# Side-chain swaps in a minibinder against a BppU N-terminal domain

Target, a BppU N-terminal domain-containing protein from Acinetobacter (possibly a single domain of it): MNLTIKTGNDFALLFIVRDADTREPLTLTDNMLFTAKIADASGKEIAVCDVTICDQTAIKGGVLLEVDKSITADWKVGKARTDVRLEIDGTVKNSNTISFTIEKSIS

Starting binder, 74 residues: SKSTETVNLAGLDLSKDGIIYPIVPLPDSNGKLVEIVVAVTYDGDNVDVEAIDRDNVEVEYDDKDKTVTVTLND

Backbone model:
């Protein structure tokens, strides 16, 4: 996978949380705490994502990760990684890691 | 093998220029989940969809239902 993100653009990833065994989307609830950050190739945090639980009647299991363009405008060219951390009742789970390349916008 | 998944975008605001990247896991011919990244580009009038870095994936957008359908042909 070779996802490329331009600096200065708003950044959004949409994850669907699923049961590991059945693969069916799970209905998300208020007691689920989602956090996400983005790190560069050296492991340095370059953003904390705004995380939104989507409308579950429309997008069951949907979690939207966003980083505002004002933050991405300062990003350096290079590789970056992100995942989503879920905490529920003291149990912590992380999503698979998504990797992408940051490129400088021309415009 | 052929596997298909649908992502509903109806709860998202696509009225302004932007791009959103749905992450869609689909089983390959061995039953292993491959995470397919879709670029959903929108400009208020149109929505365009494309699978990132894969030639064996078909994507289709239905504006009536606000859904993206992703098919992996492995």
């Amino acid at each position: 996978m070779n996802l490329t993100i331009k600096t200065g653009n708003d950044f959004a990833l949409l994850f669907i949380v699923r049961d590991a065994d059945t693969r069916e989307p799970l209905t998300l609830t208020d007691n689920m705490l989602f956090t996400a950050k983005i790190a560069d190739a050296s492991g340095k945090e370059i953003a904390v994502c705004d995380v939104t639980i989507c409308d579950q009647t429309a997008i069951k299991g949907g979690v939207l990760l966003e980083v505002d363009k004002s933050i991405t405008a300062d990003w350096k060219v290079g590789k970056a990684r992100t995942d989503v951390r879920l905490e529920i009742d003291g149990t912590v789970k992380n999503s698979n890691t998504i990797s992408f390349t940051i490129e400088k916008s021309i415009s | 093998s052929k596997s298909t998944e649908t992502v509903n975008l109806a709860g998202l605001d696509l009225s302004k220029d932007g791009i959103i990247y749905p992450i869609v896991p689909l089983p390959d011919s061995n039953g292993k989940l491959v995470e397919i990244v879709v670029a959903v580009t929108y400009d208020g009038d149109n929505v365009d969809v494309e699978a990132i870095d894969r030639d064996n994936v078909e994507v289709e957008y239905d504006d009536k239902d606000k859904t993206v359908t992703v098919t992996l042909n492995d």

The site centers on the target strand running from A12 to I16. The binder's second strand pairs with it through backbone hydrogen bonds from Y21 and I23. Around it, the target offers hydrophobic side chains (L3, I59, I98) and polar ones (R18, R23, N96).

All structures and effects here come from computation, and none from experiment. Each variant is compared with the parent, the best design up to that point. Swapped residues always belong to the binder.

## I20L + P22L

Both positions are in the second strand, where I20 rests against target A12 and P22 against target L14. The pair is predicted to be helpful and becomes the parent.

The leucines keep those contacts, and L20 also reaches target L13. Elsewhere, binder V7 meets target I16 and binder I23 meets target L13. Replacing proline restores a backbone NH and may regularize the strand, though the gain cannot be assigned to either swap alone.

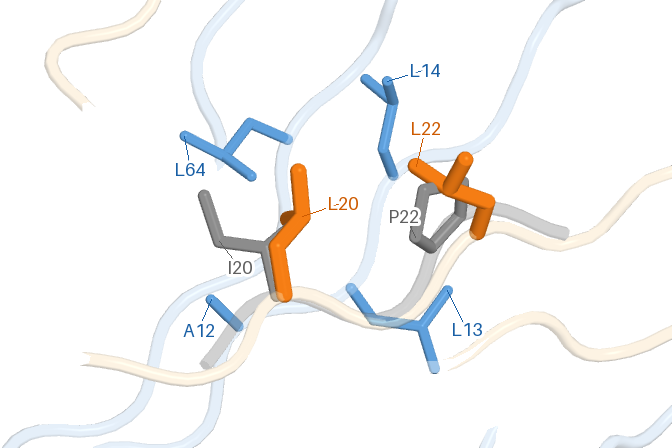
I20L + P22L beside target A12, L13, L14 and L64, with old side chains in gray, new ones in orange and target residues in blue. The close-ups each come from a single predicted structure, whose polar contacts are dashed; a bond that most other predictions lack is treated as absent in the text.

## V7I + G11A

V7, in the first strand, lies against target I16, while loop residue G11 only grazes target A58. The predicted effect is strongly negative, and the parent stays.

A11 reaches target I59, but I7 only skims target L14 and I16, and binder N8 loses its hydrogen bond to the backbone of target A58. The added bulk may unseat this edge of the binder in this particular background.

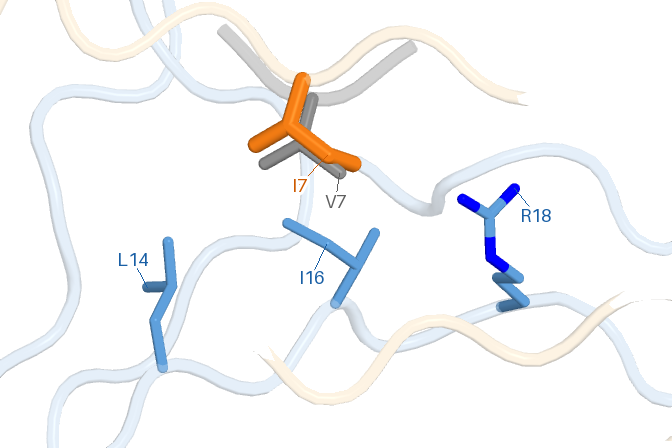
V7I with target L14, I16 and R18.

## E5Q + V7I + A39K

In the first strand, E5 forms a salt bridge with target R18 and V7 contacts target I16. A39, in the third strand, has no lasting partner. Together the swaps are predicted to be helpful, and all three carry forward.

Q5 hydrogen-bonds to target R18, I7 bridges target I16 and I59, and K39 stays off the interface. Binder N8 now bonds to target A58 backbone to backbone, and binder Y21 bonds to the backbone of target T4, although it leaves target I5. Isoleucine at 7 evidently fits here, so its value seems to depend on the accompanying swaps.

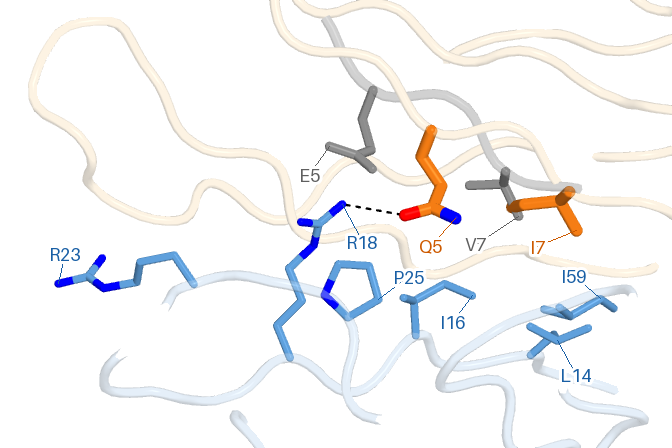
E5Q + V7I with target L14, I16, R18, R23, P25 and I59.

## N8H + Y21F + L26N

First-strand N8 sits against target A58. In the second strand, L26 brushes target R18, while Y21 contacts target L3 and L13 and hydrogen-bonds to the backbone of T4, A12 and L14. The variant is predicted to be very harmful and is dropped.

No reliable binding arrangement emerges, so there are no new contacts to read. Phenylalanine lacks the hydroxyl that presumably bonds to target T4, but the other swaps could matter as much.

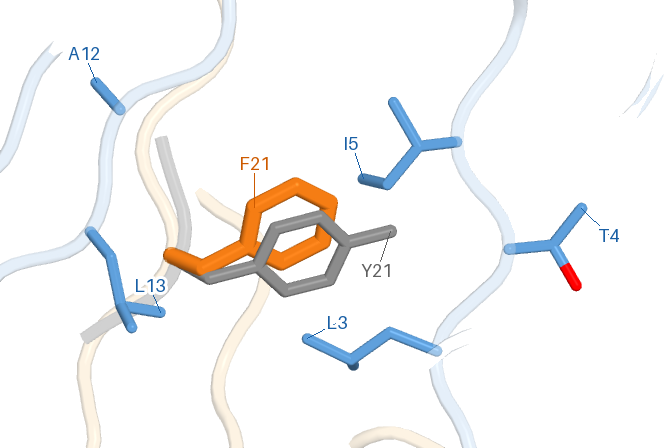
Y21F with target L3, T4, I5, A12 and L13.

## Q5E + N8D + S15G

Q5 hydrogen-bonds to target R18, N8 pairs with the backbone of target A58, and loop residue S15 has no regular contact. The predicted effect is large and negative, leaving the parent in place.

E5 recovers the salt bridge to target R18, while D8 retains only a glancing contact with target A58 and I59. A charge may be unwelcome beside these nonpolar residues, and glycine may loosen the binder's loop. The salt bridge does not rescue the combination.

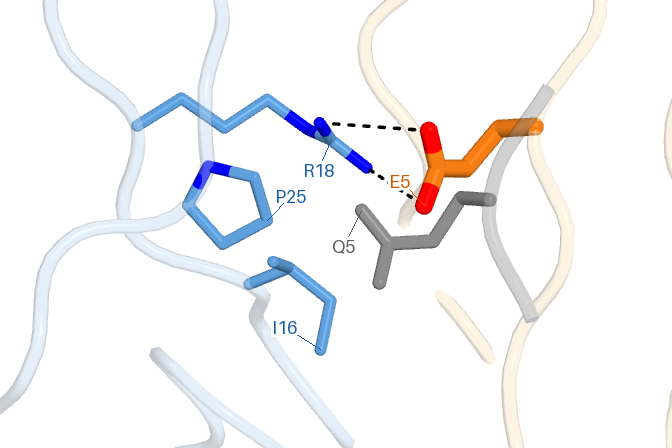
Q5E with target I16, R18 and P25.

## N8D + I23L + K32E

N8 bonds to target A58, and third-strand K32 just reaches target R23. I23 lies against target F15 and pairs with the backbone of L14 and I16. This set is predicted to be severely harmful and is discarded.

L23 contacts target L13, F15 and I98 but loses the backbone bond to I16. D8 loses its bond to target A58, and E32 forms no salt bridge with target R23. Binder I7 and E35 also give up packing against target I16 and N96, respectively. Leucine favors strands less than isoleucine does, which may contribute.

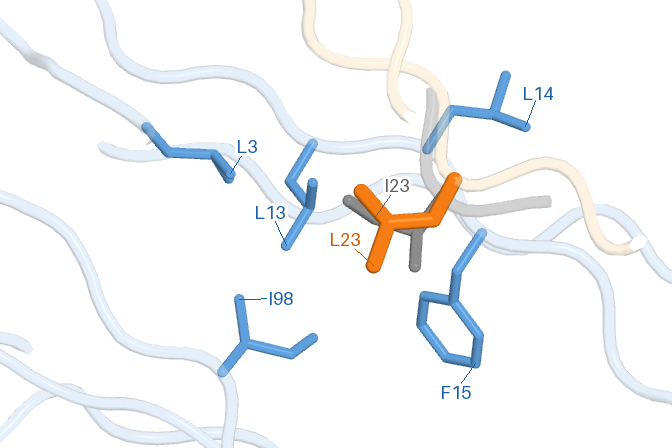
I23L with target L3, L13, L14, F15 and I98.

## L12Y + Y21Q + L22D

Loop residue L12 lightly touches target L14, I59 and L64. Y21 covers target L3 and L13 while pairing with the target strand, and L22 rests on target L14. The predicted effect is sharply negative, so the parent holds.

The complex cannot be modelled with confidence. Putting polar side chains at 21 and 22 probably removes central hydrophobic packing, and tyrosine at 12 may add crowding.

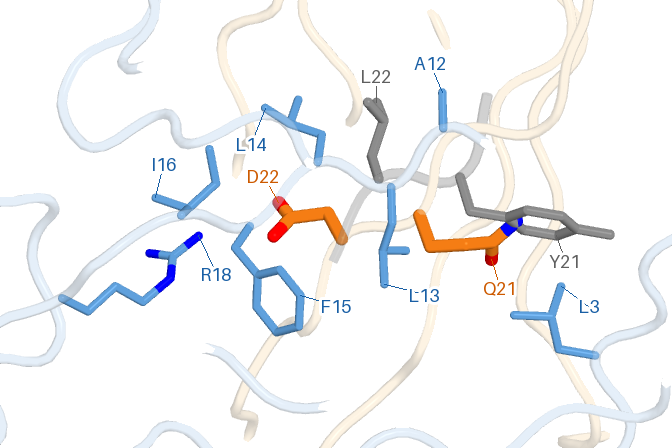
Y21Q + L22D with target L3, A12, L13, L14, F15, I16 and R18.

## N30D + D43K + D48T

N30 is in a loop, D43 in the third strand and D48 in the fourth, and none has a persistent target contact. The swaps are predicted to be harmless, with no real gain, and are not kept.

The new side chains also stay clear of the target. Contact with target L13 passes from binder Y21 to I23. These positions probably face solvent, where charge changes are easily accommodated.

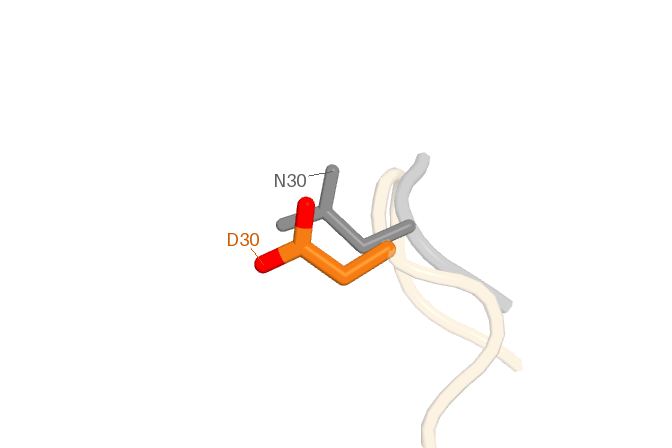
N30D, with no target residue near enough to draw.

## I7L + I23K + P25A

I7 spans target I16 and I59, and I23 lies against target F15. Second-strand P25 rests on target I16 and R18 and makes a backbone hydrogen bond to R18. The variant is predicted to be highly harmful, and the parent is retained.

L7 only skims its partners. K23 contacts target F15 and I98 but loses the backbone bond to I16, and A25 keeps target R18 but no longer reaches I16. Contacts from binder L33, E35 and D53 also drop out. All three swaps loosen the hold on target I16, a plausible cause, and lysine brings charge to a hydrophobic patch.

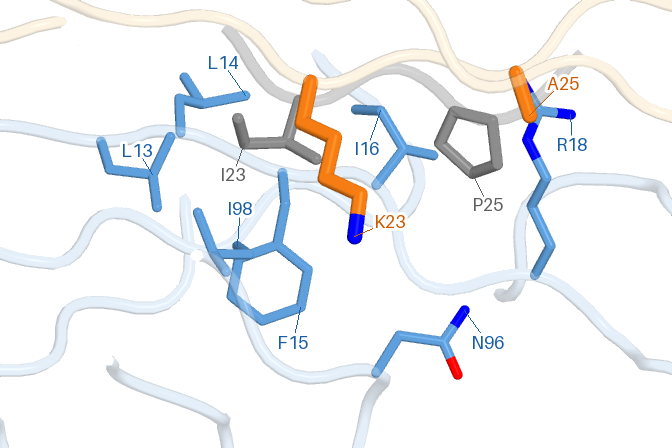
I23K + P25A with target L13, L14, F15, I16, R18, N96 and I98.

## P25E + E35P

Binder P25 fits against target I16 and R18, while third-strand E35 touches and hydrogen-bonds to target N96. A large negative effect is predicted, and neither swap is kept.

E25 preserves the backbone bond to target R18 but loses the packing and gains no salt bridge. P35 leaves target N96 altogether. The lost contacts may explain the result, as may a proline distorting the third strand.

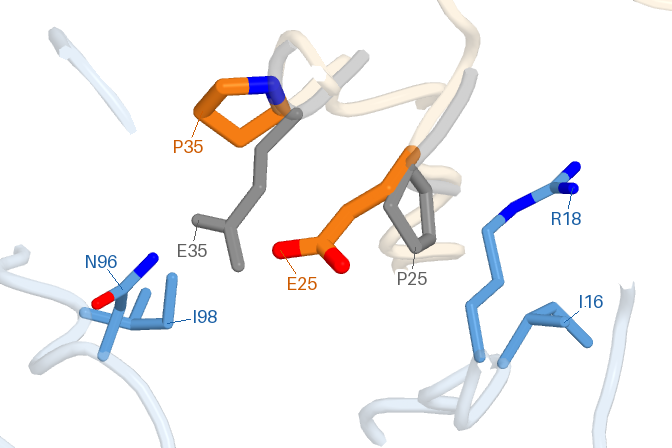
P25E + E35P with target I16, R18, N96 and I98.

## I23L + P25F

I23 contacts target F15 and pairs with L14 and I16, and binder P25 sits against target I16 and R18. The pair is predicted to be very harmful, so the parent stands.

L23 reaches target I98 but again lacks the backbone bond to I16. F25 abandons both partners and merely brushes target N96. Binder I7 and N8 lose their hold as well. Alanine, glutamate and phenylalanine at 25 all lose target I16, suggesting that proline's compact ring suits this spot.

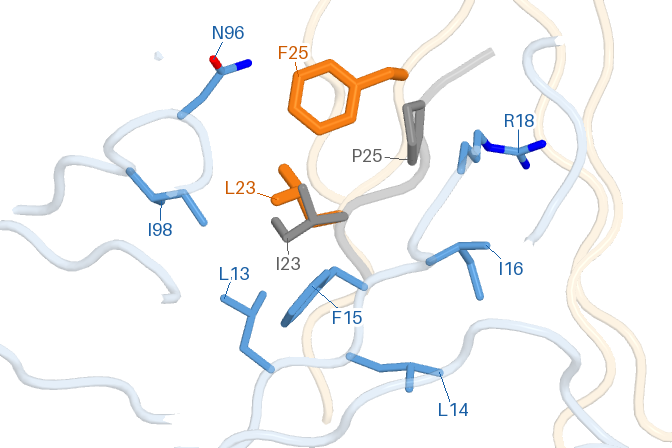
I23L + P25F with target L13, L14, F15, I16, R18, N96 and I98.

## L22Y + V24I + D53S

In the second strand, L22 meets target L14 and V24 meets target I16. Loop residue D53 hydrogen-bonds to the backbone of target M1 and N2. The predicted effect is strongly negative, and the variant is set aside.

No dependable placement on the target is found. Larger side chains at 22 and 24 could crowd the paired strands, and serine may be too short to replace D53, but these causes cannot be separated.

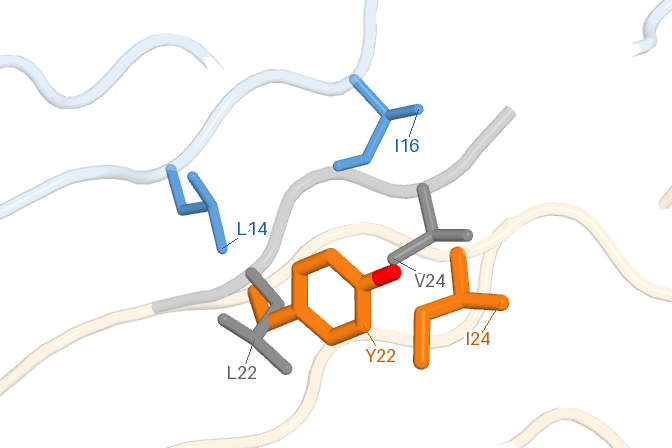
L22Y + V24I with target L14 and I16.

## G11A + I36V

Neither loop residue G11 nor third-strand I36 has a consistent target contact in this parent. The predicted effect is positive, and the variant becomes the new parent.

A11 puts its methyl against target I59, while V36 stays off the interface. Binder I23 takes over target L13 from Y21, and binder N8 loses its backbone bond to target A58, so that bond appears dispensable. The new hydrophobic contact may help, but A11 also made it in the unfavorable V7I + G11A variant. The difference may lie in V36 or in the Q5 and K39 background.

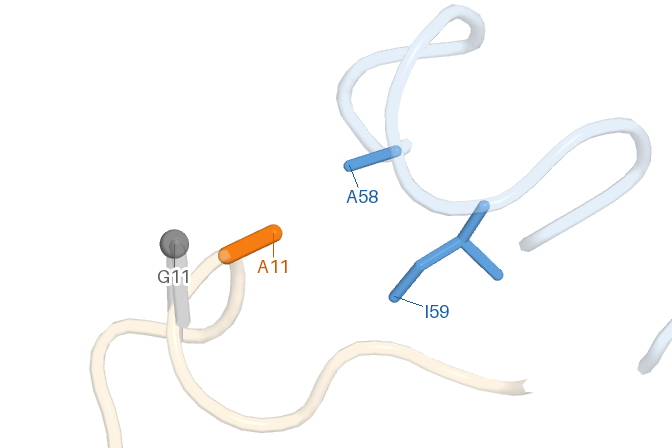
G11A with target A58 and I59.

## I19F + L22E

Both positions belong to the second strand, with I19 grazing target A12 and L22 lying on target L14. The swaps are predicted to be severely harmful and are not carried forward.

The binder has no trustworthy modelled position. Like aspartate before it, glutamate at 22 would put a charge against target L14, a likely cost, though F19 may share responsibility.

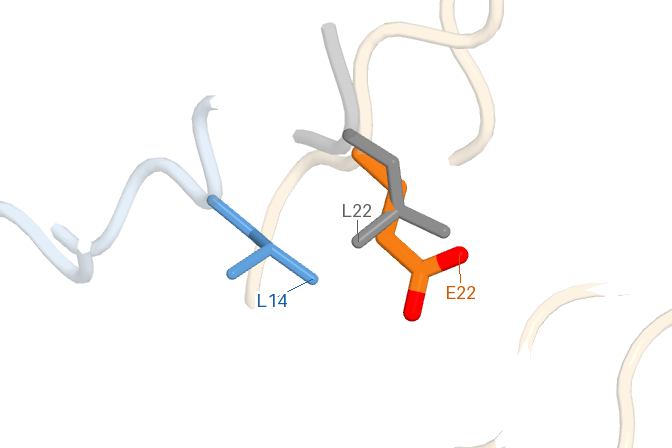
L22E with target L14.

## D13K + D43K

Loop residue D13 is at the very edge of contact with target E66, and third-strand D43 has no steady partner. This pair is predicted to be harmless but no better, so the parent is unchanged.

Neither lysine settles against the target. K13 could in principle attract target E66, but no salt bridge appears, probably because it remains out in solvent.

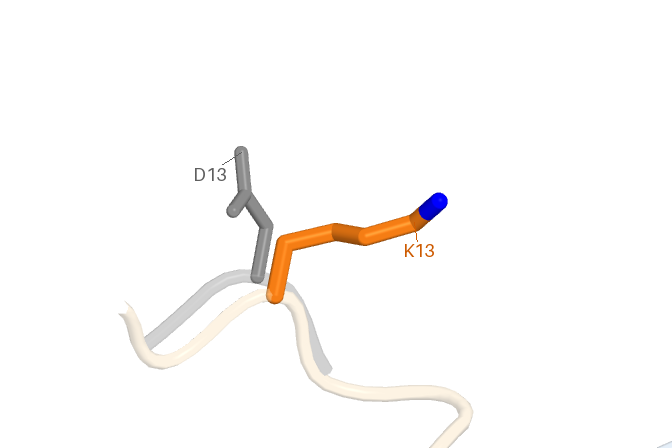
D13K, with no target residue within drawing range.

## L20M + I23M

L20 contacts target A12 and L13. I23 fits against target L13, F15 and I98 and pairs with the backbone of L14 and I16. The predicted effect is heavily negative, and the parent remains.

M20 loses target L13, and binder E35 stops packing against target N96. M23 keeps all of isoleucine's contacts and adds target L3, so the contacts explain little of so large a drop. Flexible methionines may support the strand less well than the branched residues they replace.

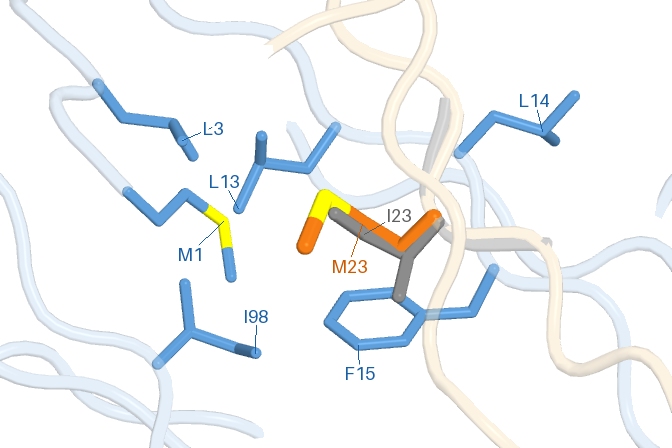
I23M with target M1, L3, L13, L14, F15 and I98.

## The final design

The best design overall carries E5Q + V7I + G11A + I20L + P22L + I36V + A39K. Its predicted effect relative to the start is strongly positive, and its interface is modelled with confidence.

Final sequence: SKSTQTINLAALDLSKDGILYLIVPLPDSNGKLVEVVVKVTYDGDNVDVEAIDRDNVEVEYDDKDKTVTVTLND

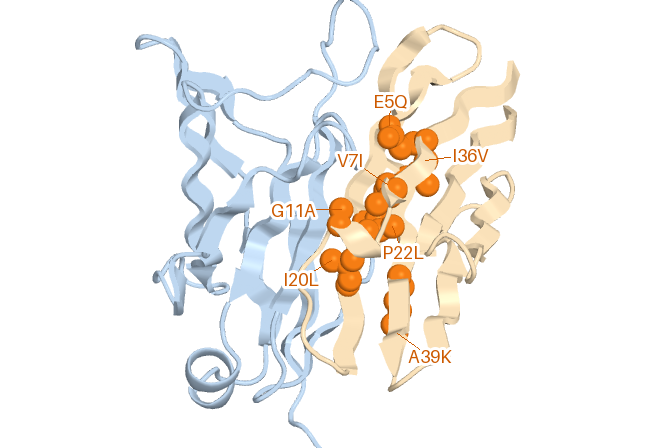
The whole final complex, with the target in pale blue, the binder in pale orange and side chains that differ from the start as orange spheres.

## What this target wants

The predictions favor a binder strand paired with target A12 to I16 and lined with well-fitting hydrophobic side chains. Binder L20 covers target A12 and L13, L22 covers L14, and V24 covers I16. Binder Y21 combines packing against target L3 with a hydrogen bond to T4. Branched I23 fits target L13, F15 and I98, and compact P25 meets target I16 and R18.

On the flanks, the favored design has aliphatic I7, A11 and L12 around target I59, V37 against target M1 and L3, and L33 against target R18 and R23. Binder Q5 and E35 supply hydrogen bonds to target R18 and N96, respectively, and a salt bridge to R18 appears unnecessary.

The predictions disfavor charge or a bulky ring at binder position 22, aspartate or histidine at 8, proline at 35, and the tested replacements of Y21, I23 and P25. Each came with other swaps, so its individual cost is uncertain. Charge changes at binder positions 13, 30, 43 and 48 are predicted to make little difference.